Antibody Fv design against a YozE SAM-like domain-containing protein

The target, a YozE SAM-like domain-containing protein from a marine sediment metagenome: MRTKYTEDFEMFWKNWPGRYNPDGPARKVGKRDAFEIWKTMDDEDRQDAISVLERVSYIGTKYLPDAHRWLKRRMWEDCLKT

The starting Fv (numbered sequentially along each chain, with heavy and light chain residues marked HC and LC below and target residues unmarked): VH: QVQLQESGPGLVKPSETLSLTCTVSGGSINSPNRGWGWIRQPPGKGLEWIGSIDDRGNTYYNPSLKSRVTISVDTSKNQFSLKMNSMTAADTAVYYCARQNMPITVGRTVLTLLNFSYWGQGTLVTVSS VL: QSALTQPPSVSGAPGQRVAISCTGSSANIGADNRVHWYQQLPRTAPKLLIYGKDNRSSGVPDRFSGSQSGTSASLVITGLQPEDEADYFCQSYKGGTYISVFGTGTKVTVL

Structure prediction before any mutation:
Amino acid sequence: MRTKYTEDFEMFWKNWPGRYNPDGPARKVGKRDAFEIWKTMDDEDRQDAISVLERVSYIGTKYLPDAHRWLKRRMWEDCLKT
Amino acid sequence: QVQLQESGPGLVKPSETLSLTCTVSGGSINSPNRGWGWIRQPPGKGLEWIGSIDDRGNTYYNPSLKSRVTISVDTSKNQFSLKMNSMTAADTAVYYCARQNMPITVGRTVLTLLNFSYWGQGTLVTVSS
Amino acid sequence: QSALTQPPSVSGAPGQRVAISCTGSSANIGADNRVHWYQQLPRTAPKLLIYGKDNRSSGVPDRFSGSQSGTSASLVITGLQPEDEADYFCQSYKGGTYISVFGTGTKVTVL
């Protein structure tokens, strides 16, 4: 059966910038892996992760990890501190 | 983990003012995108939202209670408070404080949830002569 | 502000499915405002179960699910267990405002 992603996760994924791709649009991989981490997060953490996505896009994507690693490492917290 | 605890008198005389305080521990009252709300529940009845204060200091009140309610924050004590004037027997209830997810902006979209993630254990306030 | 309407009670045997409706208006649920669900065990504070229509809060079992369409929302409990006996409240807000509105509450009884 297809994985049913929740509405808030789809909003996160839609706004995730992806890694730089010299051959075309930015690439996003590991959506299911990211959702598995997302499911373990509480509602406040999920909202915080979404809230900083514009800043993630601005910083640039050269050293950006995949979404699931960014979530697993709680990297949105660094963005909130600034 | 964030914890909330209500404090204040359990008995209030009719026409007097209720004053309750919620102490926040395990987190900051200044957390970005967080609001702080008061909800009450008369014995054996449902939940009624009283009001909230957001992370920028804006207050929002239940229109039916707005004329007699004030919510404020004391950041130095990591607390927020409820004052409710002109109490009557109908105001007898368990009063809860809770932390709320305030709206955030993502691109051109505003995500508005306004759910209450963490609740205090509640404090019974009885209005009686 | 008018409360969201819920049935006063629903019941089911262990292992069965129960559904709790939450009916609003064009001014709240019908404005595509998100619905949240809380479980309240006897003499305890409410606990967040479902937020944002269909997102389970951390630690909430998969047998709880939420949905929303039109002016209504639904909480479904499958595989009903004795510990699910509680009061359940929905919540939304009035469109264009930050005014929160709770449902009238539903007592779930496990037979």

Binding has not been measured, and every structure and outcome here is a computed prediction.

Step 1 applies LC Asp54Ser/Asn55Lys to the starting design, the first parent, and ranks far lower. In the parent, these CDR-L2 residues hold the target's N-terminal region: LC Asp54 hydrogen-bonds to the backbone of Glu7, while LC Asn55 hydrogen-bonds to Thr6 and rests against Asp8. The variant cannot be placed on the target reliably, so its contacts are unknown, and neither swap can be blamed alone.

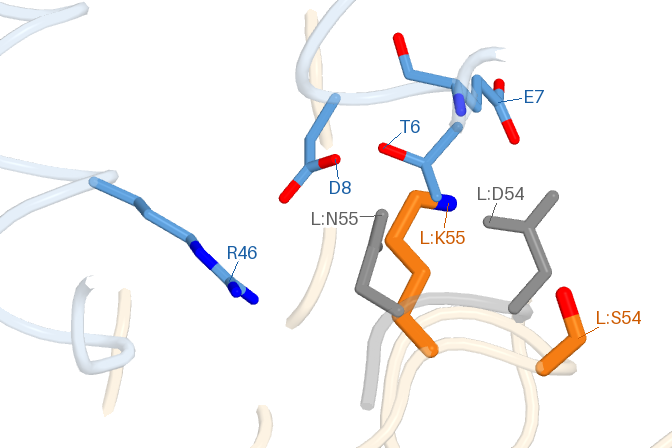
LC Asp54Ser/Asn55Lys near target Thr6, Glu7, Asp8 and Arg46, with old side chains in gray, new ones in orange and target residues in blue. In every panel, a dashed line is a polar contact in that particular model; the text counts only contacts that most of the models share.

In step 2, HC Arg34Asn in CDR-H1 is predicted to diminish binding sharply. The arginine forms salt bridges with Glu44 and Asp48 on a target helix, lies along Glu44 and hydrogen-bonds to its backbone. With asparagine, no dependable binding arrangement emerges. A short, neutral amide is probably a poor substitute beside these carboxylates, and the parent stays.

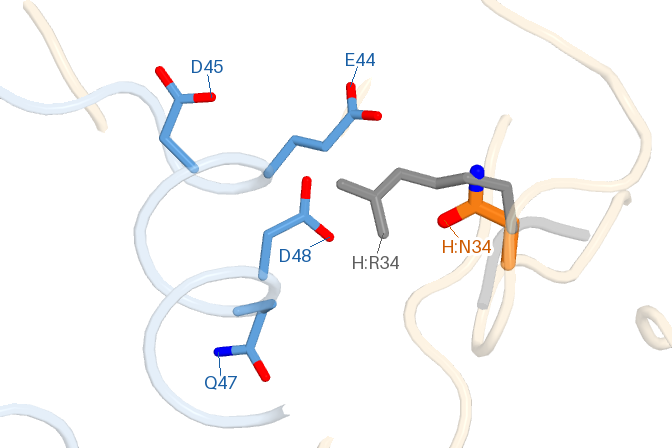
HC Arg34Asn beside target Glu44, Asp45, Gln47 and Asp48.

Step 3 tries HC Arg34Tyr/Ser117Asn, and the modelled interface deteriorates badly. HC Tyr34 only grazes Glu44, Gln47 and Asp48, with no salt bridges. In CDR-H3, HC Ser117 hydrogen-bonds to Asp43 and Glu44, but the asparagine replacing it finds no stable partner. Neighbouring HC Tyr118 also lets go of Asp42 and Glu44. The pair appears to loosen the hold on this acidic stretch from several sides, and is dropped.

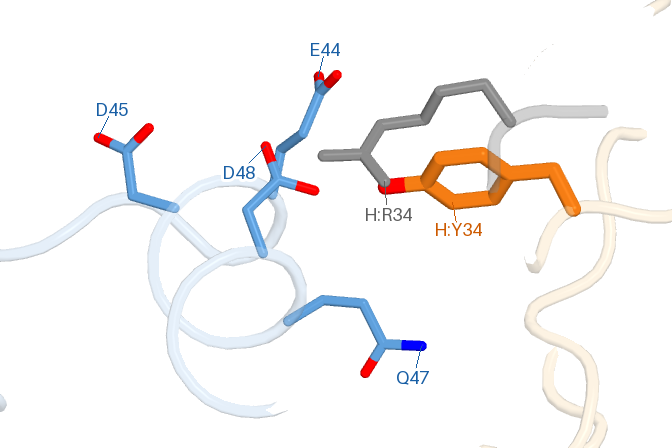
HC Arg34Tyr with target Glu44, Asp45, Gln47 and Asp48.

With HC Ile104Tyr in CDR-H3, step 4 ranks far below the parent. Both side chains sit against Gln47, Ile50 and Ser51. The variant even adds a hydrogen bond from HC Asn101 to Gln47 and contact between LC Tyr51 and Asp8, so the contacts do not explain the drop. A compact aliphatic group may simply fit this helix face better than a long phenol. The isoleucine stays.

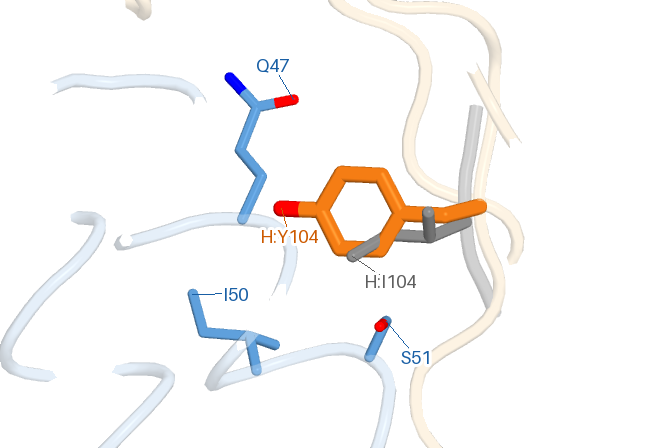
HC Ile104Tyr against target Gln47, Ile50 and Ser51.

Step 5 combines HC Thr109Asn/LC Arg56Trp and is predicted to boost binding. The CDR-H3 swap merely trades a faint touch on Met11 for one on Lys14. In CDR-L2, the arginine contributes only a backbone hydrogen bond to Arg46. Tryptophan keeps that bond, settles against Arg2, Thr6 and Lys39, and hydrogen-bonds to the Lys39 backbone. Elsewhere, LC Lys53 gains a salt bridge to Glu7, LC Arg34 packs against the same glutamate, and the LC Val60 backbone bonds to Arg2.

A broad, uncharged indole plausibly suits these basic surroundings better than another positive charge, although neither swap is tested alone. Both are carried into the new parent.

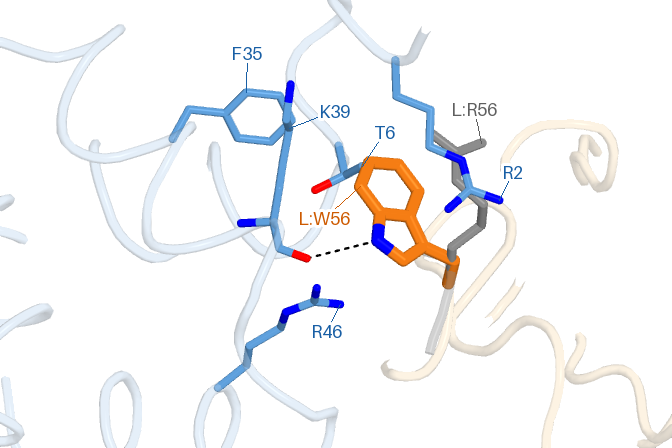
LC Arg56Trp among target Arg2, Thr6, Phe35, Lys39 and Arg46.

Step 6, HC Asn101Tyr in CDR-H3, leaves the modelled interface about as good as the parent's. Tyrosine keeps the contact with Gln47 but gives up the asparagine's hydrogen bond to Asp43. HC Asn115 and HC Ser117 also lose their bonds to Asp43, and HC Arg34 loses its bond to the Glu44 backbone. LC Ser57 picks up Asp43 instead, which may partly compensate. The swap is not kept.

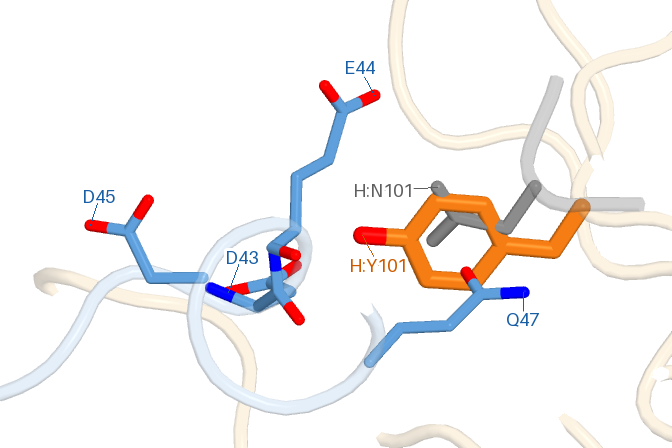
HC Asn101Tyr near target Asp43, Glu44, Asp45 and Gln47.

HC Asn115Trp, also in CDR-H3, ranks about level with the parent in step 7. A hydrogen bond to Asp43 gives way to ring packing on Asp43 and Glu44. HC Asn101 and HC Ser117 release Asp43, and HC Arg34 releases the Glu44 backbone. Meanwhile, LC Ser57 and LC Ser58 bond to Asp43, and LC Asn55 to the Glu7 backbone. Asp43 seems able to change partners at little net cost, and the parent stands.

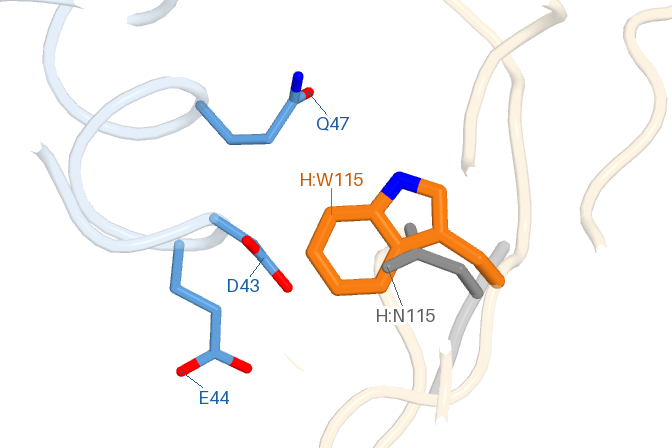
HC Asn115Trp beside target Asp43, Glu44 and Gln47.

Step 8 makes HC Thr105Asn, with no appreciable change in predicted binding. This CDR-H3 threonine has no lasting contact with the target, and asparagine only brushes Ser51. Exchanging small polar groups at the fringe of the interface probably matters little, and the threonine remains.

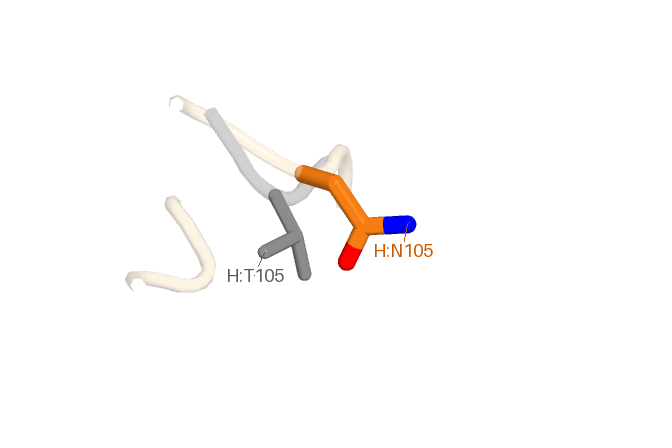
HC Thr105Asn, with no target residue close enough to be drawn.

In step 9, HC Arg34His/LC Asn55Thr ranks roughly the same as the parent. Histidine loses the salt bridges and scarcely reaches Glu44. Threonine rests on Thr6 and Asp8 without the asparagine's hydrogen bonds, and HC Asn101 and HC Met102 lose their hold on the helix carrying Asp43 and Gln47. New hydrogen bonds may offset this: HC Asn109 to Asn15, HC Tyr118 to Glu44 and LC Ser57 to Asp43. HC Arg34 is therefore replaceable in at least this combination, but neither swap is carried forward.

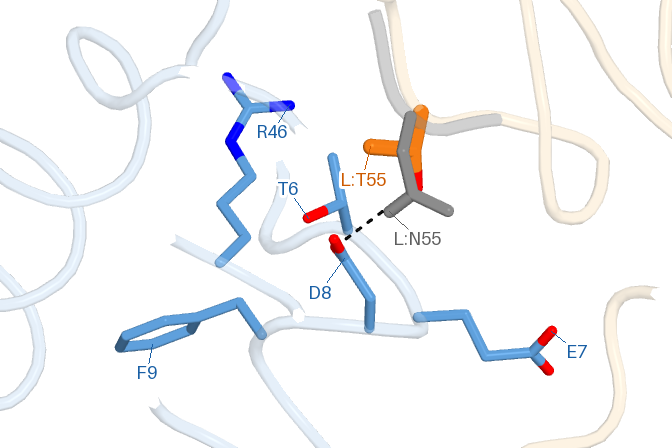
LC Asn55Thr near target Thr6, Glu7, Asp8, Phe9 and Arg46.

Step 10 is LC Asp54Asn, and the modelled interface neither improves nor deteriorates noticeably. The amide preserves the hydrogen bond to the Glu7 backbone, suggesting that the negative charge is dispensable. Packing on Thr6 disappears, as do the contacts of LC Arg34 packing on Glu7, LC Trp56 bonding to the Lys39 backbone and LC Asp62 bonding to the Met1 backbone. The parent keeps its aspartate.

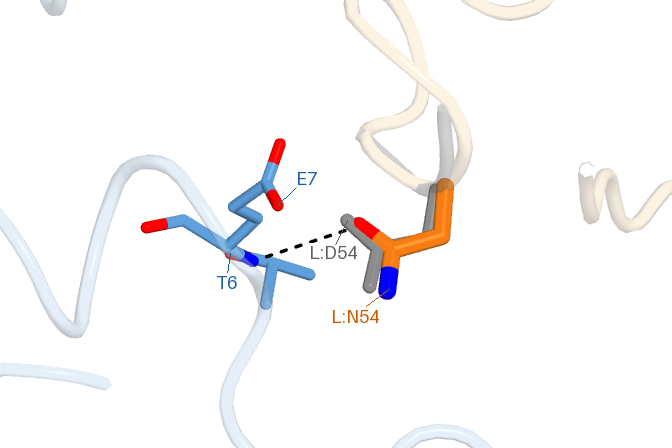
LC Asp54Asn next to target Thr6 and Glu7.

The framework swap LC Tyr51Phe in step 11 leaves predicted binding essentially unchanged. Removing the hydroxyl removes hydrogen bonds to Asp8 and Arg46, but the ring stays against Asp43 and now packs on Arg46. Some peripheral LC contacts with Met1, Thr6 and Glu7 also lapse. The ring may matter more than its hydroxyl, though with nothing gained the tyrosine is retained.

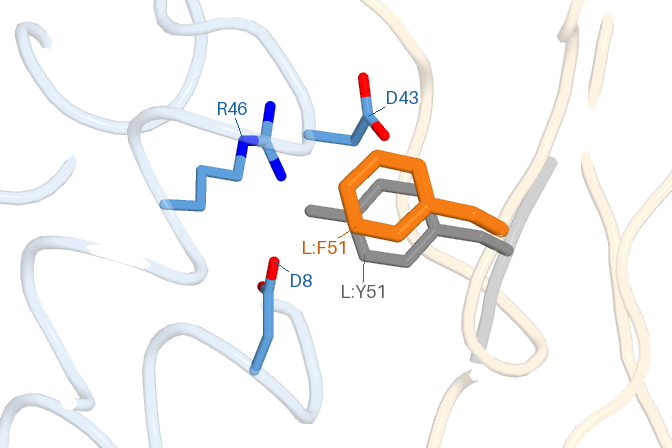
LC Tyr51Phe among target Asp8, Asp43 and Arg46.

Step 12, HC Arg34Thr, ranks lower than the parent. Threonine makes no steady contact where arginine pairs with Glu44 and Asp48. CDR-H3 loosens too, as HC Met102, HC Ile104 and HC Asn115 lose contacts with Gln47, Ile50 and Asp43, respectively, while LC Ser58 gains a hydrogen bond to Asp42. Arginine stays. Its reach and charge probably help, although the histidine combination suggests that other contacts can sometimes cover for it.

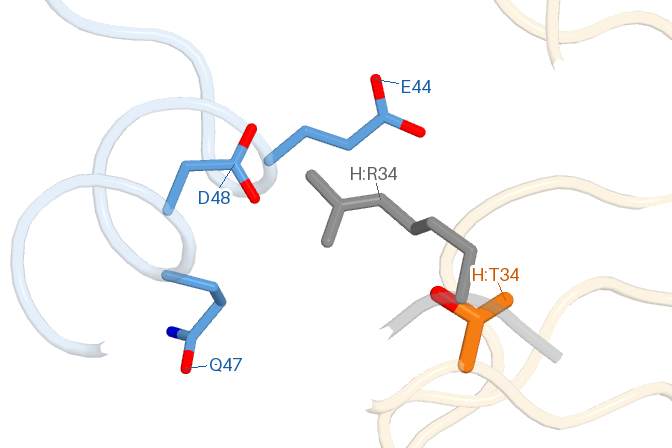
HC Arg34Thr with target Glu44, Gln47 and Asp48.

For step 13, LC Tyr51Glu/Gly52Asp is predicted to diminish binding severely. In the parent, the tyrosine links Asp8, Asp43 and Arg46, and the CDR-L2 glycine lies just within reach of Glu7. The variant has no trustworthy placement on the target. Adding carboxylates near Glu7, Asp8 and Asp43 probably causes repulsion, but losing the ring or the glycine's flexibility could also contribute. The pair is discarded.

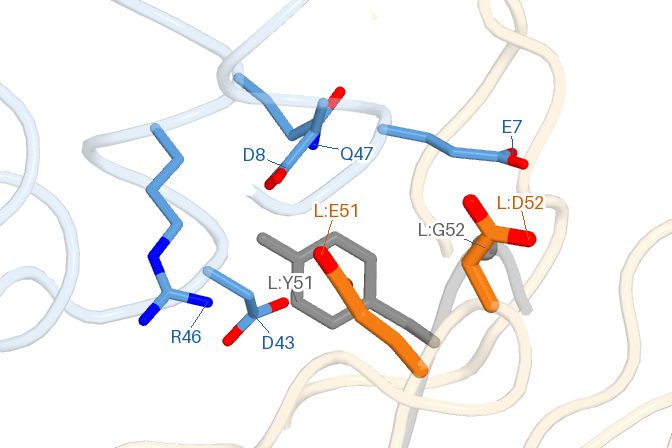
LC Tyr51Glu/Gly52Asp near target Glu7, Asp8, Asp43, Arg46 and Gln47.

Step 14 introduces LC Ser57Lys in CDR-L2, and the modelled interface improves. Serine hardly meets Asp43, whereas lysine lies along Asp42 and forms salt bridges with Asp42 and Asp43. A long, positive side chain seems well matched to the acidic start of this helix. HC Asn33 also gains hydrogen bonds to Asp48 and Ser51, while HC Arg34 loses its bond to the Glu44 backbone. This variant becomes the parent.

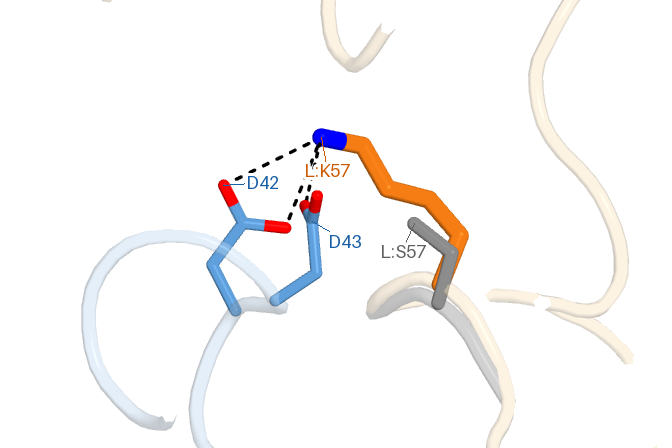
LC Ser57Lys beside target Asp42 and Asp43.

In step 15, LC Asn55Ser ranks higher than the parent. Asparagine hydrogen-bonds to Thr6 and presses against Thr6 and Asp8. Serine gives up those contacts for a hydrogen bond to Asp8. Its small hydroxyl side chain may meet the aspartate at a better angle or with less crowding. The swap joins the parent.

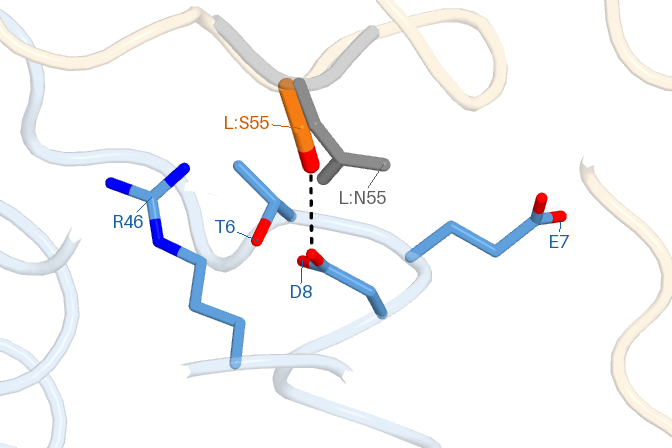
LC Asn55Ser near target Thr6, Glu7, Asp8 and Arg46.

Step 16 pairs LC Ser55Thr/Ser58His and is predicted to diminish binding. Threonine packs against Thr6 and Asp8 but lacks the serine's hydrogen bond. At LC position 58, also in CDR-L2, contact shifts from Asp42 to Thr40 and Met41, with a hydrogen bond to the Thr40 backbone. HC Ser117 loses its bond to Glu44, LC Asp54 its packing on Thr6, and LC Trp56 its bond to the Lys39 backbone. Either swap could be responsible, and both are dropped.

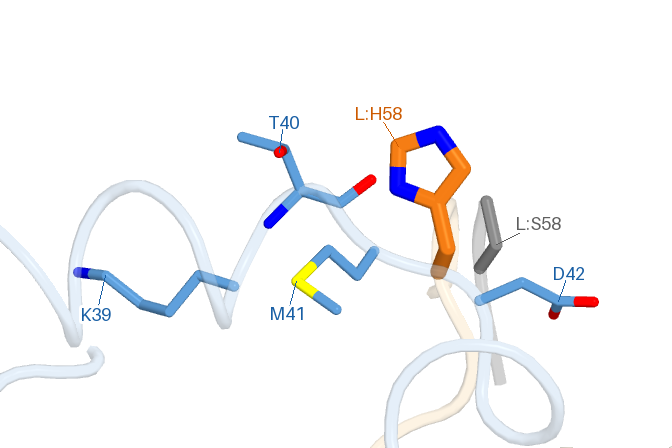
LC Ser58His near target Lys39, Thr40, Met41 and Asp42.

The best design is the parent from step 15, which carries HC Thr109Asn and LC Asn55Ser/Arg56Trp/Ser57Lys. It ranks far higher than the starting design, and its interface is modelled with confidence.

Its sequence: VH: QVQLQESGPGLVKPSETLSLTCTVSGGSINSPNRGWGWIRQPPGKGLEWIGSIDDRGNTYYNPSLKSRVTISVDTSKNQFSLKMNSMTAADTAVYYCARQNMPITVGRNVLTLLNFSYWGQGTLVTVSS VL: QSALTQPPSVSGAPGQRVAISCTGSSANIGADNRVHWYQQLPRTAPKLLIYGKDSWKSGVPDRFSGSQSGTSASLVITGLQPEDEADYFCQSYKGGTYISVFGTGTKVTVL

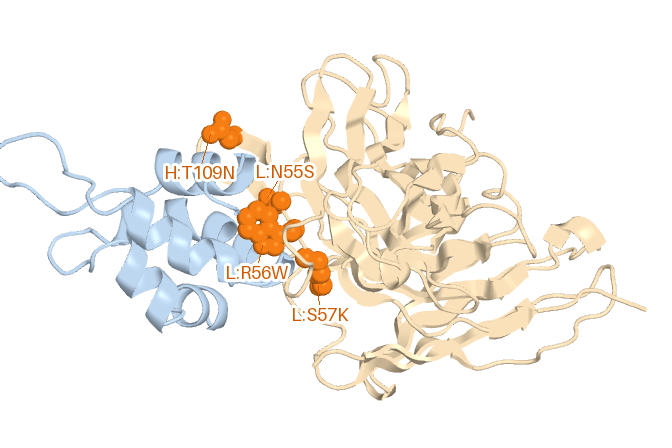
The whole final complex, with the target in pale blue, the binder in pale orange and side chains that differ from the start as orange spheres.

Against this target, the predictions favor positive and hydrogen-bonding side chains around the acidic run of Asp42, Asp43, Glu44 and Asp48. HC Arg34, HC Arg99 and LC Lys57 supply the salt bridges, backed by HC Asn101, HC Asn115, HC Ser117 and HC Tyr118. Further along that helix, Gln47, Ile50 and Ser51 are better served by the aliphatic HC Ile104 than by tyrosine.

Near the target's N-terminus, the favored arrangement has LC Arg34 and LC Lys53 paired with Glu7, aspartate or asparagine at LC position 54, and a small serine at LC position 55 bonding to Asp8. An aromatic ring at LC position 51 sits by Asp43 and Arg46, and LC Trp56, adopted together with HC Asn109, lies against Arg2, Thr6 and Lys39.

The predictions argue against short, neutral replacements for HC Arg34, tyrosine at HC position 104, and a pair of acidic residues at LC positions 51 and 52. They show no benefit from the larger rings tried at HC positions 101 and 115.